# Minibinder design against an HTH asnC-type domain-containing protein

A phenylalanine on a strand near the target's C-terminus marks this site, its ring meeting both a helix and a strand of the binder. The target is an HTH asnC-type domain-containing protein from Actinomycetes, and the binder has 90 residues.

Target: MVIGSLDEEDFSLIHALQLRPRASWAQLGDALGSSPVTLTRRWERLRDGGGAWVTAYPRVPGRSRIQAAYVEIRCASGQVRALISELSTWPSVVSIEEASREYSLVLTVFGLGMHDLSTLLLDAIPGLPGVLNIRSHLVSRLHVEGSSWRVGALDRGRVQALSQLPPSGGTGGRQTAMQPWQEPYASLTAALGEDGRRTAADLARLTGRPVSTVRRQLGHLIAADALTFRCEIAQGLTPSPIVVNWWCQVPVAHVPTCVDRLRANPAIRQIASLPGPANLLVTTWMRSIEESMRMQEHLEQDLAPLSIVDSALILRTAKRMGWLLDDLGRSTGFVVTMPARRE

Starting design: MEEERDEERLKKLQEIVERIAANGNKITDEDFREILRIVRKIPPSKARFLLYETEDGEFLRLRFRAKGKKYYVVFNLKEGKLKSEKIRIR

This is the structural model for those sequences.
Amino acid sequence: MVIGSLDEEDFSLIHALQLRPRASWAQLGDALGSSPVTLTRRWERLRDGGGAWVTAYPRVPGRSRIQAAYVEIRCASGQVRALISELSTWPSVVSIEEASREYSLVLTVFGLGMHDLSTLLLDAIPGLPGVLNIRSHLVSRLHVEGSSWRVGALDRGRVQALSQLPPSGGTGGRQTAMQPWQEPYASLTAALGEDGRRTAADLARLTGRPVSTVRRQLGHLIAADALTFRCEIAQGLTPSPIVVNWWCQVPVAHVPTCVDRLRANPAIRQIASLPGPANLLVTTWMRSIEESMRMQEHLEQDLAPLSIVDSALILRTAKRMGWLLDDLGRSTGFVVTMPARRE
Amino acid sequence: MEEERDEERLKKLQEIVERIAANGNKITDEDFREILRIVRKIPPSKARFLLYETEDGEFLRLRFRAKGKKYYVVFNLKEGKLKSEKIRIR
């Protein structure tokens, strides 16, 4: 059965997992004042109902060669669902959003290097039936990534306690050349993409490798900071179901100041630098459309010389970081893992 | 009502998998698209689906129950065929 609503204890557990996605149930239990059994049962209900999940994907930007772009698509009438269905299965199309305007699809696209990204943007996506026009926006820098967003359910003491937990794993040597989309790591990365809380024992069973080998390999992934672990939430079940993408122009010298001020705002989901006249993309999760009017005023007045070039209200998210979602942002049983191995 | 819809979706999925197995283990692009249309509406408590790539190809793994049978099925989409299938009856 799908989850229809989230209660206070659900939000508390999700917030804890946003802070420490791989913390043990014992560690979470100590911080939250609940038994590990109680938390495990609650998490299973949340995940099985599509309300929350923990995933992992190669860090972008990072030591990986992954390049990112946002792609806006103008769709032929009646073709939006077919395009979403096709694009949803592409590992490189990591997120798909439906906007309330002429360019009705907004994709987040990961390429394994610029050649792969160029092929996706110039050939593969434009070649699909129903694509009328494309606007592509390369990501030059990702300042704030969606794994930073917090549901805001925990008091300061519990946040501090969770933040002070020891780091998970990562005692290995230097693995500076590691590519999480290549074996021996690719199978682990895919399995962690499906469930970012999998233990070394779970991963060993899934891959058929000895547990000691998998512990070492997982330790290398974590020590290299090769993956982002994220606890996601069914966005439509949060207090902030409204998503707006703000396409901003900021003089280059002022970008660091704008980013620093924006980081403090709890509505901020993502901040990316782009080449071109709209050089800063800001994504906000807000309580209402009326709040979006206040955010627009804040961006232009309090963050001058920032100006808004365009905005897009996102009505639904069909896919987020590999996970196919329903109309309330709940996970389905379908995951398309990253990275996309092209060579 | 919602559970009846889920059971109908799982039955359709079962029919697709069994048709592929009966027809030489070949999965077509159309089969894959039909599977995707079905699975988008199934909650994770009822089924799990994973699409992933390795050096050896692109794979679709399905795990679900339908009509008392348990399916754990892996397709290699680049080769267009079923790599493994387990059917368990409970």

Binder L36, V39 and F49 surround that phenylalanine, target F334, while the binder's first strand pairs with the backbone of target G333, V335 and T337. Nothing here is measured: structures and binding effects alike are computed predictions. Each step mutates the template, meaning the best design so far.

## 1. E55D/R61D

Binder loop residue E55 rests against target R341. R61, on strand 2, forms a salt bridge with target E194, near target R198. Predicted binding is greatly reduced, with no reliable placement, and the template stays. Aspartate at 61 probably turns attraction to E194 into repulsion, although neither mutation is tested alone.

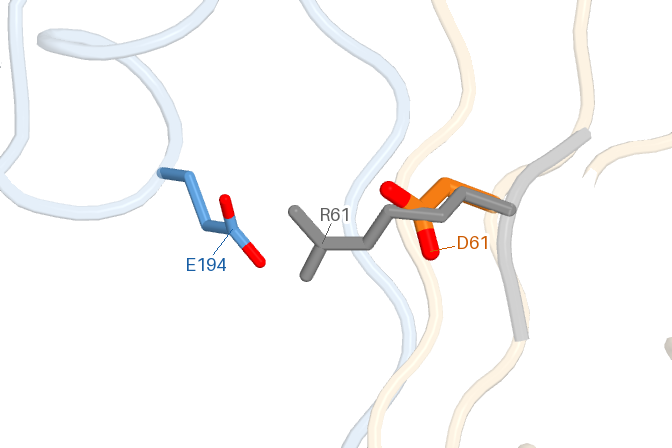
R61D overlaid on the template's pose beside target E194, with the old side chain gray, the new one orange and target residues blue. Only one of the repeated predictions is pictured each time, with dashes for its possible hydrogen bonds; the discussion ignores those that don't recur across predictions.

## 2. I42F/E53S

Binder loop residue I42 shares a backbone hydrogen bond with target G333, and E53 on strand 1 touches target A340. The modelled interface deteriorates sharply, and both mutations are dropped. No dependable complex emerges; phenylalanine may crowd the loop, or serine may lack the necessary reach.

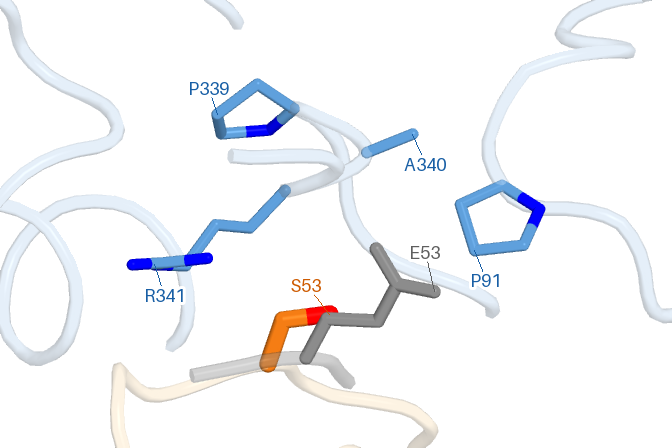
E53S on the template's pose, with target P91, P339, A340 and R341.

## 3. S45G/E55D

Binder loop residue S45 hydrogen-bonds to the backbones of target M1 and D48, while E55 contacts target R341. This variant is predicted to bind more tightly and becomes the template.

G45 keeps the D48 backbone bond, and D55 shifts to target R342. Binder R48 gains a hydrogen bond to target E194's backbone, and binder Y52 reaches target A190. Glycine may relax the loop, but either mutation could be responsible.

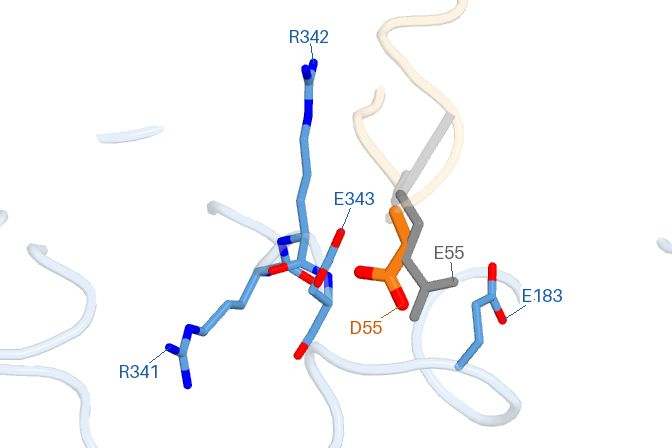
E55D with target E183, R341, R342 and E343.

## 4. K46S/L50I

Binder loop residue K46 grazes target M1, and L50 on strand 1 lies against target E194 and V335. Predicted binding is essentially unchanged, so the template stands. Both replacements keep those contacts, with some shifts elsewhere, suggesting that isoleucine fills much the same space as leucine.

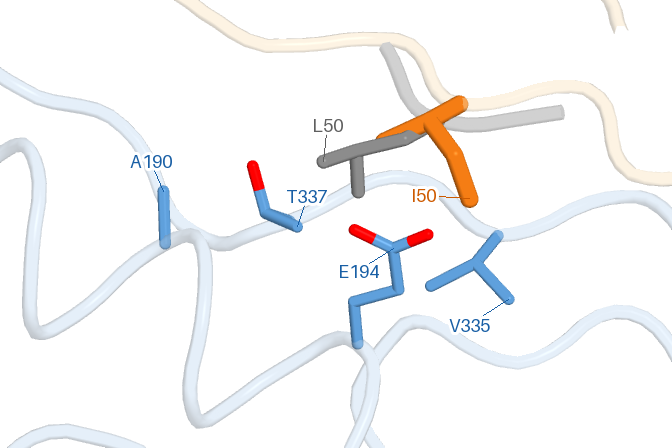
L50I with target A190, E194, V335 and T337.

## 5. R40L/F49L

R40, on binder helix 2, touches target L324. Binder F49 contacts target F334 and pairs with the target strand. Predicted affinity decreases steeply, and the pair is set aside. The binder's position becomes uncertain; two smaller side chains may leave this template underpacked around F334.

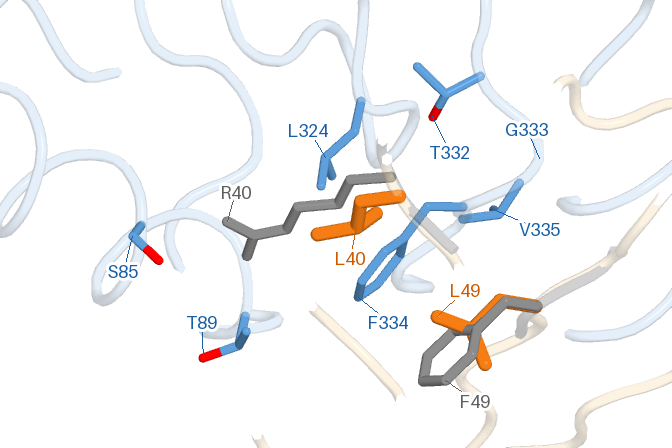
R40L/F49L on the template's pose, with target S85, T89, L324, T332, G333, F334 and V335.

## 6. R40H/F49Y/D55N/R63F

Binder R40, F49 and D55 touch target L324, F334 and R342 respectively, and R63 on strand 2 sits near target R198. The modelled interaction gets much weaker, and none is kept. With four mutations and no trustworthy complex, the cause is unresolved.

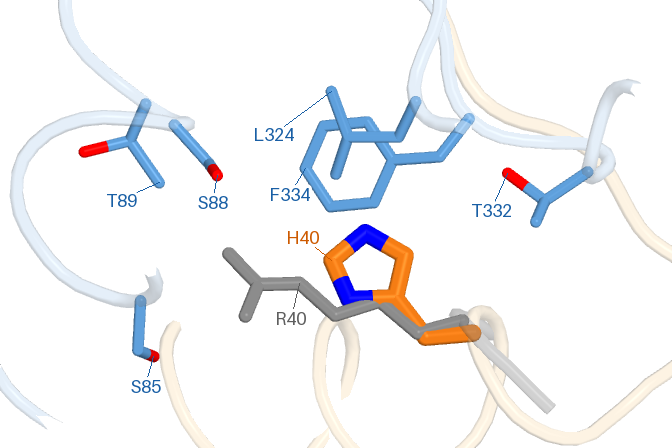
R40H on the template's pose, with target S85, S88, T89, L324, T332 and F334.

## 7. L36Y/K46R

L36, on binder helix 2, contacts target F334, while binder K46 only brushes target M1. Predicted affinity increases, and both mutations join the template.

Y36 retains F334, spreads onto target S85, S88, T89 and L324, and hydrogen-bonds to S88. R46 makes no lasting contact, and binder Y52 loses target A190. Tyrosine is the likelier contributor, though not isolated: its ring and hydroxyl suit a partly nonpolar, partly polar patch.

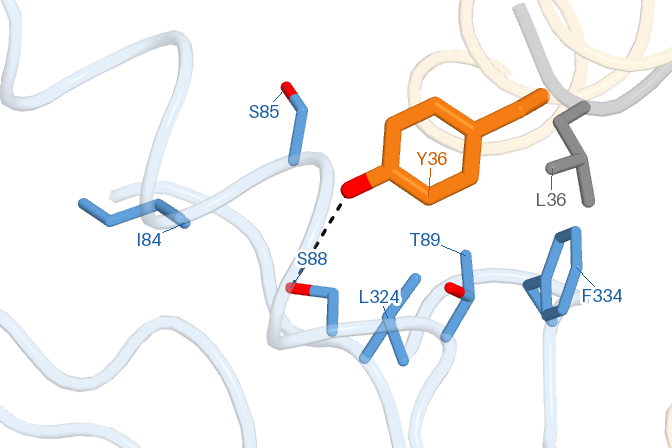
L36Y with target I84, S85, S88, T89, L324 and F334.

## 8. R48Y/D55K

R48, on binder strand 1, holds target E194 through a salt bridge and a hydrogen bond to its backbone. Binder D55 touches target R342. The variant is predicted to bind far more weakly and is discarded. No reliable arrangement appears, perhaps because tyrosine cannot form the salt bridge or lysine repels R342.

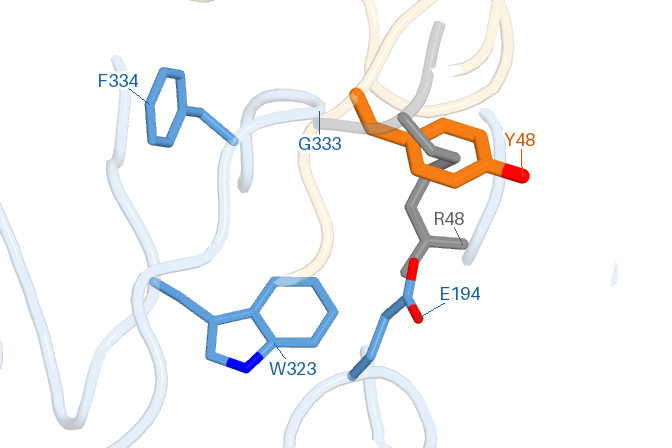
R48Y on the template's pose, with target E194, W323, G333 and F334.

## 9. E3N/R48I/R61N/R63E

E3, on binder helix 1, skims target M1. Binder R48 and R61 both form salt bridges with target E194, and R63 lies near target R198. Predicted binding is heavily reduced, leaving the template as it was. The complex is poorly defined, plausibly because E194 loses both positive partners.

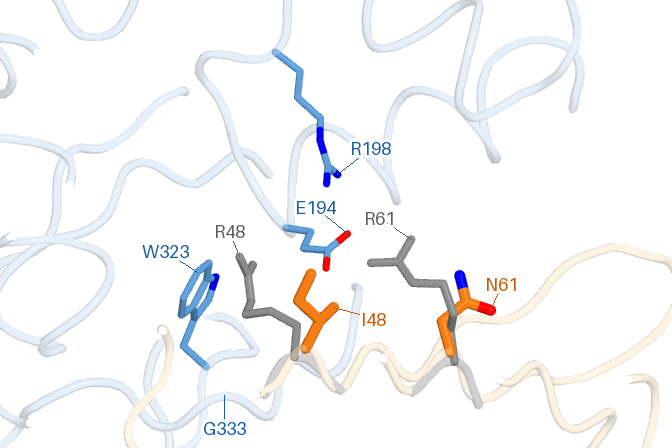
R48I/R61N on the template's pose, with target E194, R198, W323 and G333.

## 10. R40L/F49L/Y72F/K86R

Binder R40 now only grazes target A318, L324, L325 and T332, while F49 still meets target F334. Y72 and K86, on binder strands 3 and 4, lack persistent target contacts. The modelled interface improves greatly, and all four mutations are carried forward.

L40 settles against target L324, T332 and F334, a largely nonpolar surface suited to leucine. L49 preserves the strand pairing and F334 contact. Binder R33 gains a salt bridge with target E86, and R48 a hydrogen bond to target G333, while binder Y36 gives up packing against S88 and L324.

The same leucines fare badly in step 5, so their effect appears to depend on context. The bulkier Y36 may complement them, or Y72F/K86R may adjust the fold.

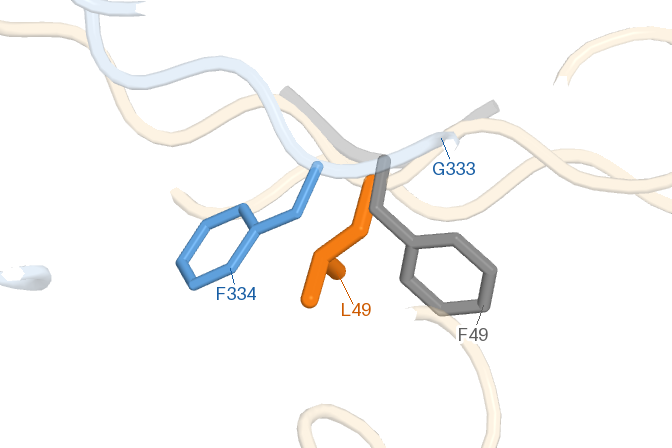
F49L with target G333 and F334.

## 11. V74F/N76K

Neither V74 nor N76, on binder strand 3, consistently touches the target. Predicted affinity decreases sharply, and the template is retained. The binder cannot be reliably placed. Contacts do not explain this, though a bulky phenylalanine could disturb its fold.

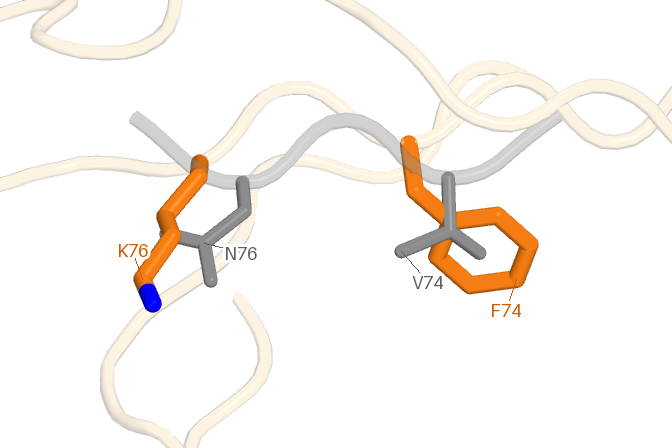
V74F/N76K on the template's pose, with no target residue close enough to draw.

## 12. E53N/S84L

Binder E53 now lies against target P91 and R341 and hydrogen-bonds to target A340's backbone. S84, on binder strand 4, has no regular target partner. The modelled interaction gets far weaker, and both mutations are rejected. Placement is uncertain, but shorter, neutral asparagine may lose both reach and attraction to R341.

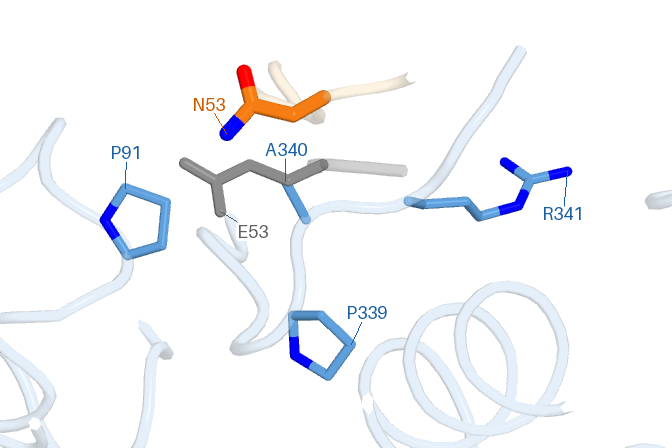
E53N with target P91, P339, A340 and R341.

## 13. D56K/R90E

Binder D56 sits in a loop and R90 ends strand 4, neither in stable contact with the target. The modelled interface deteriorates severely, with no credible complex, so the template holds. Direct contacts offer no explanation.

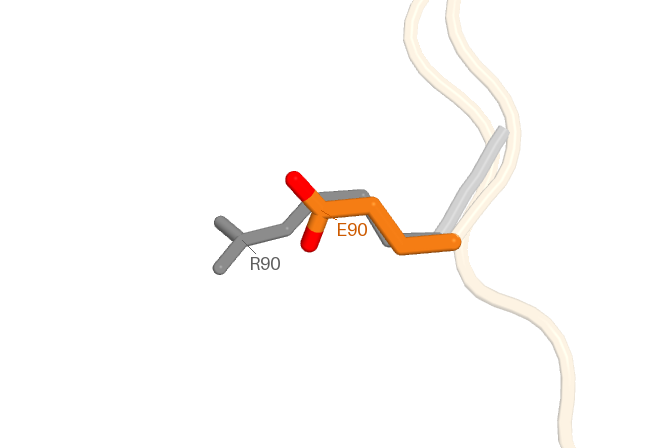
R90E on the template's pose, with no target residue within drawing range.

## 14. D56K/R88D

Like D56, binder R88 on strand 4 has no sustained target contact. Predicted binding is about unchanged, and the pair is not adopted. Neither new residue engages the target; binder D55 approaches like-charged target E183, and binder R48 loses packing against target G333. Tolerance of D56K here points toward R90E as the problem in step 13, unless R88D compensates.

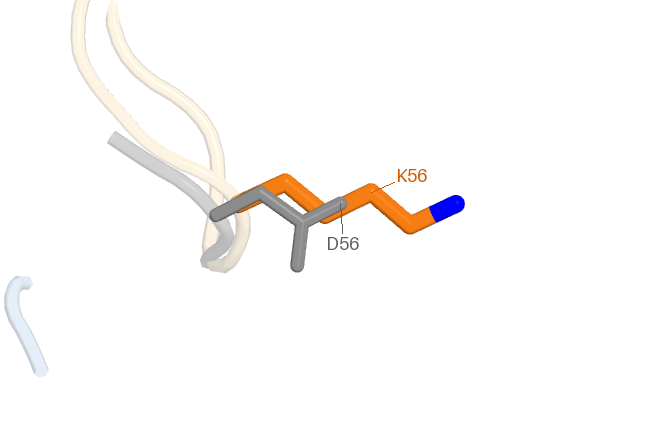
D56K, with no target residue near enough to show.

## 15. L51V/E53G

L51, on binder strand 1, contacts target T89 and V336 and shares backbone bonds with target V335 and T337. Binder E53 meets target P91, A340 and R341. Predicted binding is strongly reduced, and neither mutation is kept. The bound arrangement is uncertain; valine may underfill the site, while glycine removes a side chain and may loosen the strand.

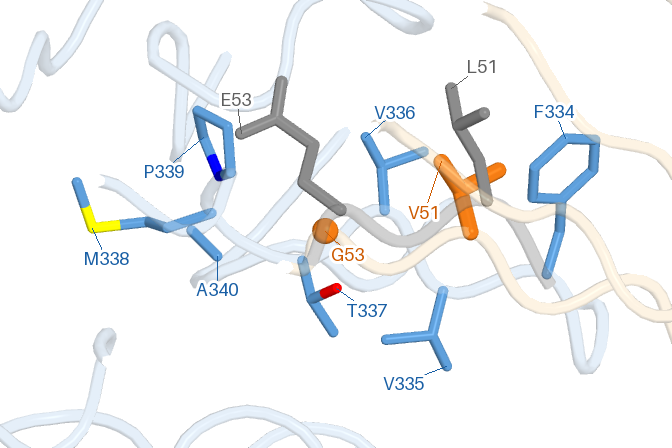
L51V/E53G with target residues F334 through A340.

## What this target wants

The best design comes from step 10, carries L36Y/R40L/S45G/K46R/F49L/E55D/Y72F/K86R, and is predicted to bind far more tightly than the start.

Final design: MEEERDEERLKKLQEIVERIAANGNKITDEDFREIYRIVLKIPPGRARLLLYETDDGEFLRLRFRAKGKKYFVVFNLKEGKLKSERIRIR

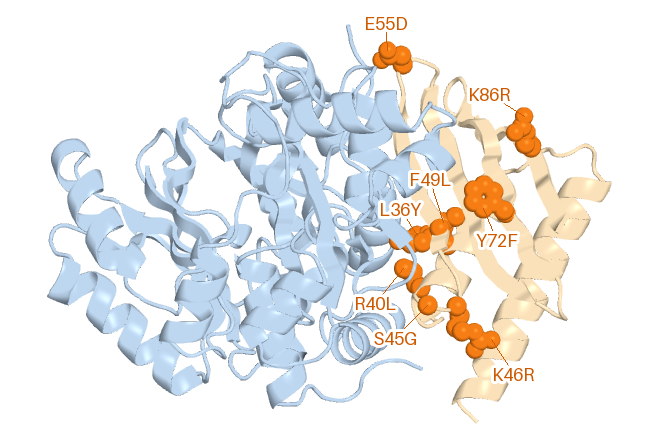
The final complex, with the target pale blue, the binder pale orange and side chains that differ from the start as orange spheres.

The predictions favor a binder strand whose residues 49 and 51 pair with the backbone of target G333, V335 and T337, with leucine at 51 against target T89 and V336. Around target F334, they favor aromatic and aliphatic side chains, here binder F32, Y36, V39, L40 and L49. These are best judged together, since the leucines at 40 and 49 do not help in every background.

Polar contacts surround that cluster. The favored design offers binder R48 and R61 to target E194, R33 to target E86, and E53 to target A340 and R341. Glycine at binder position 45 suffices for the backbone bond to target D48.

The predictions argue against removing the positive charges facing target E194 or shortening binder E53, although each such mutation comes with others. They also disfavor binder V74F/N76K and probably R90E, so positions outside the interface cannot be assumed free to change.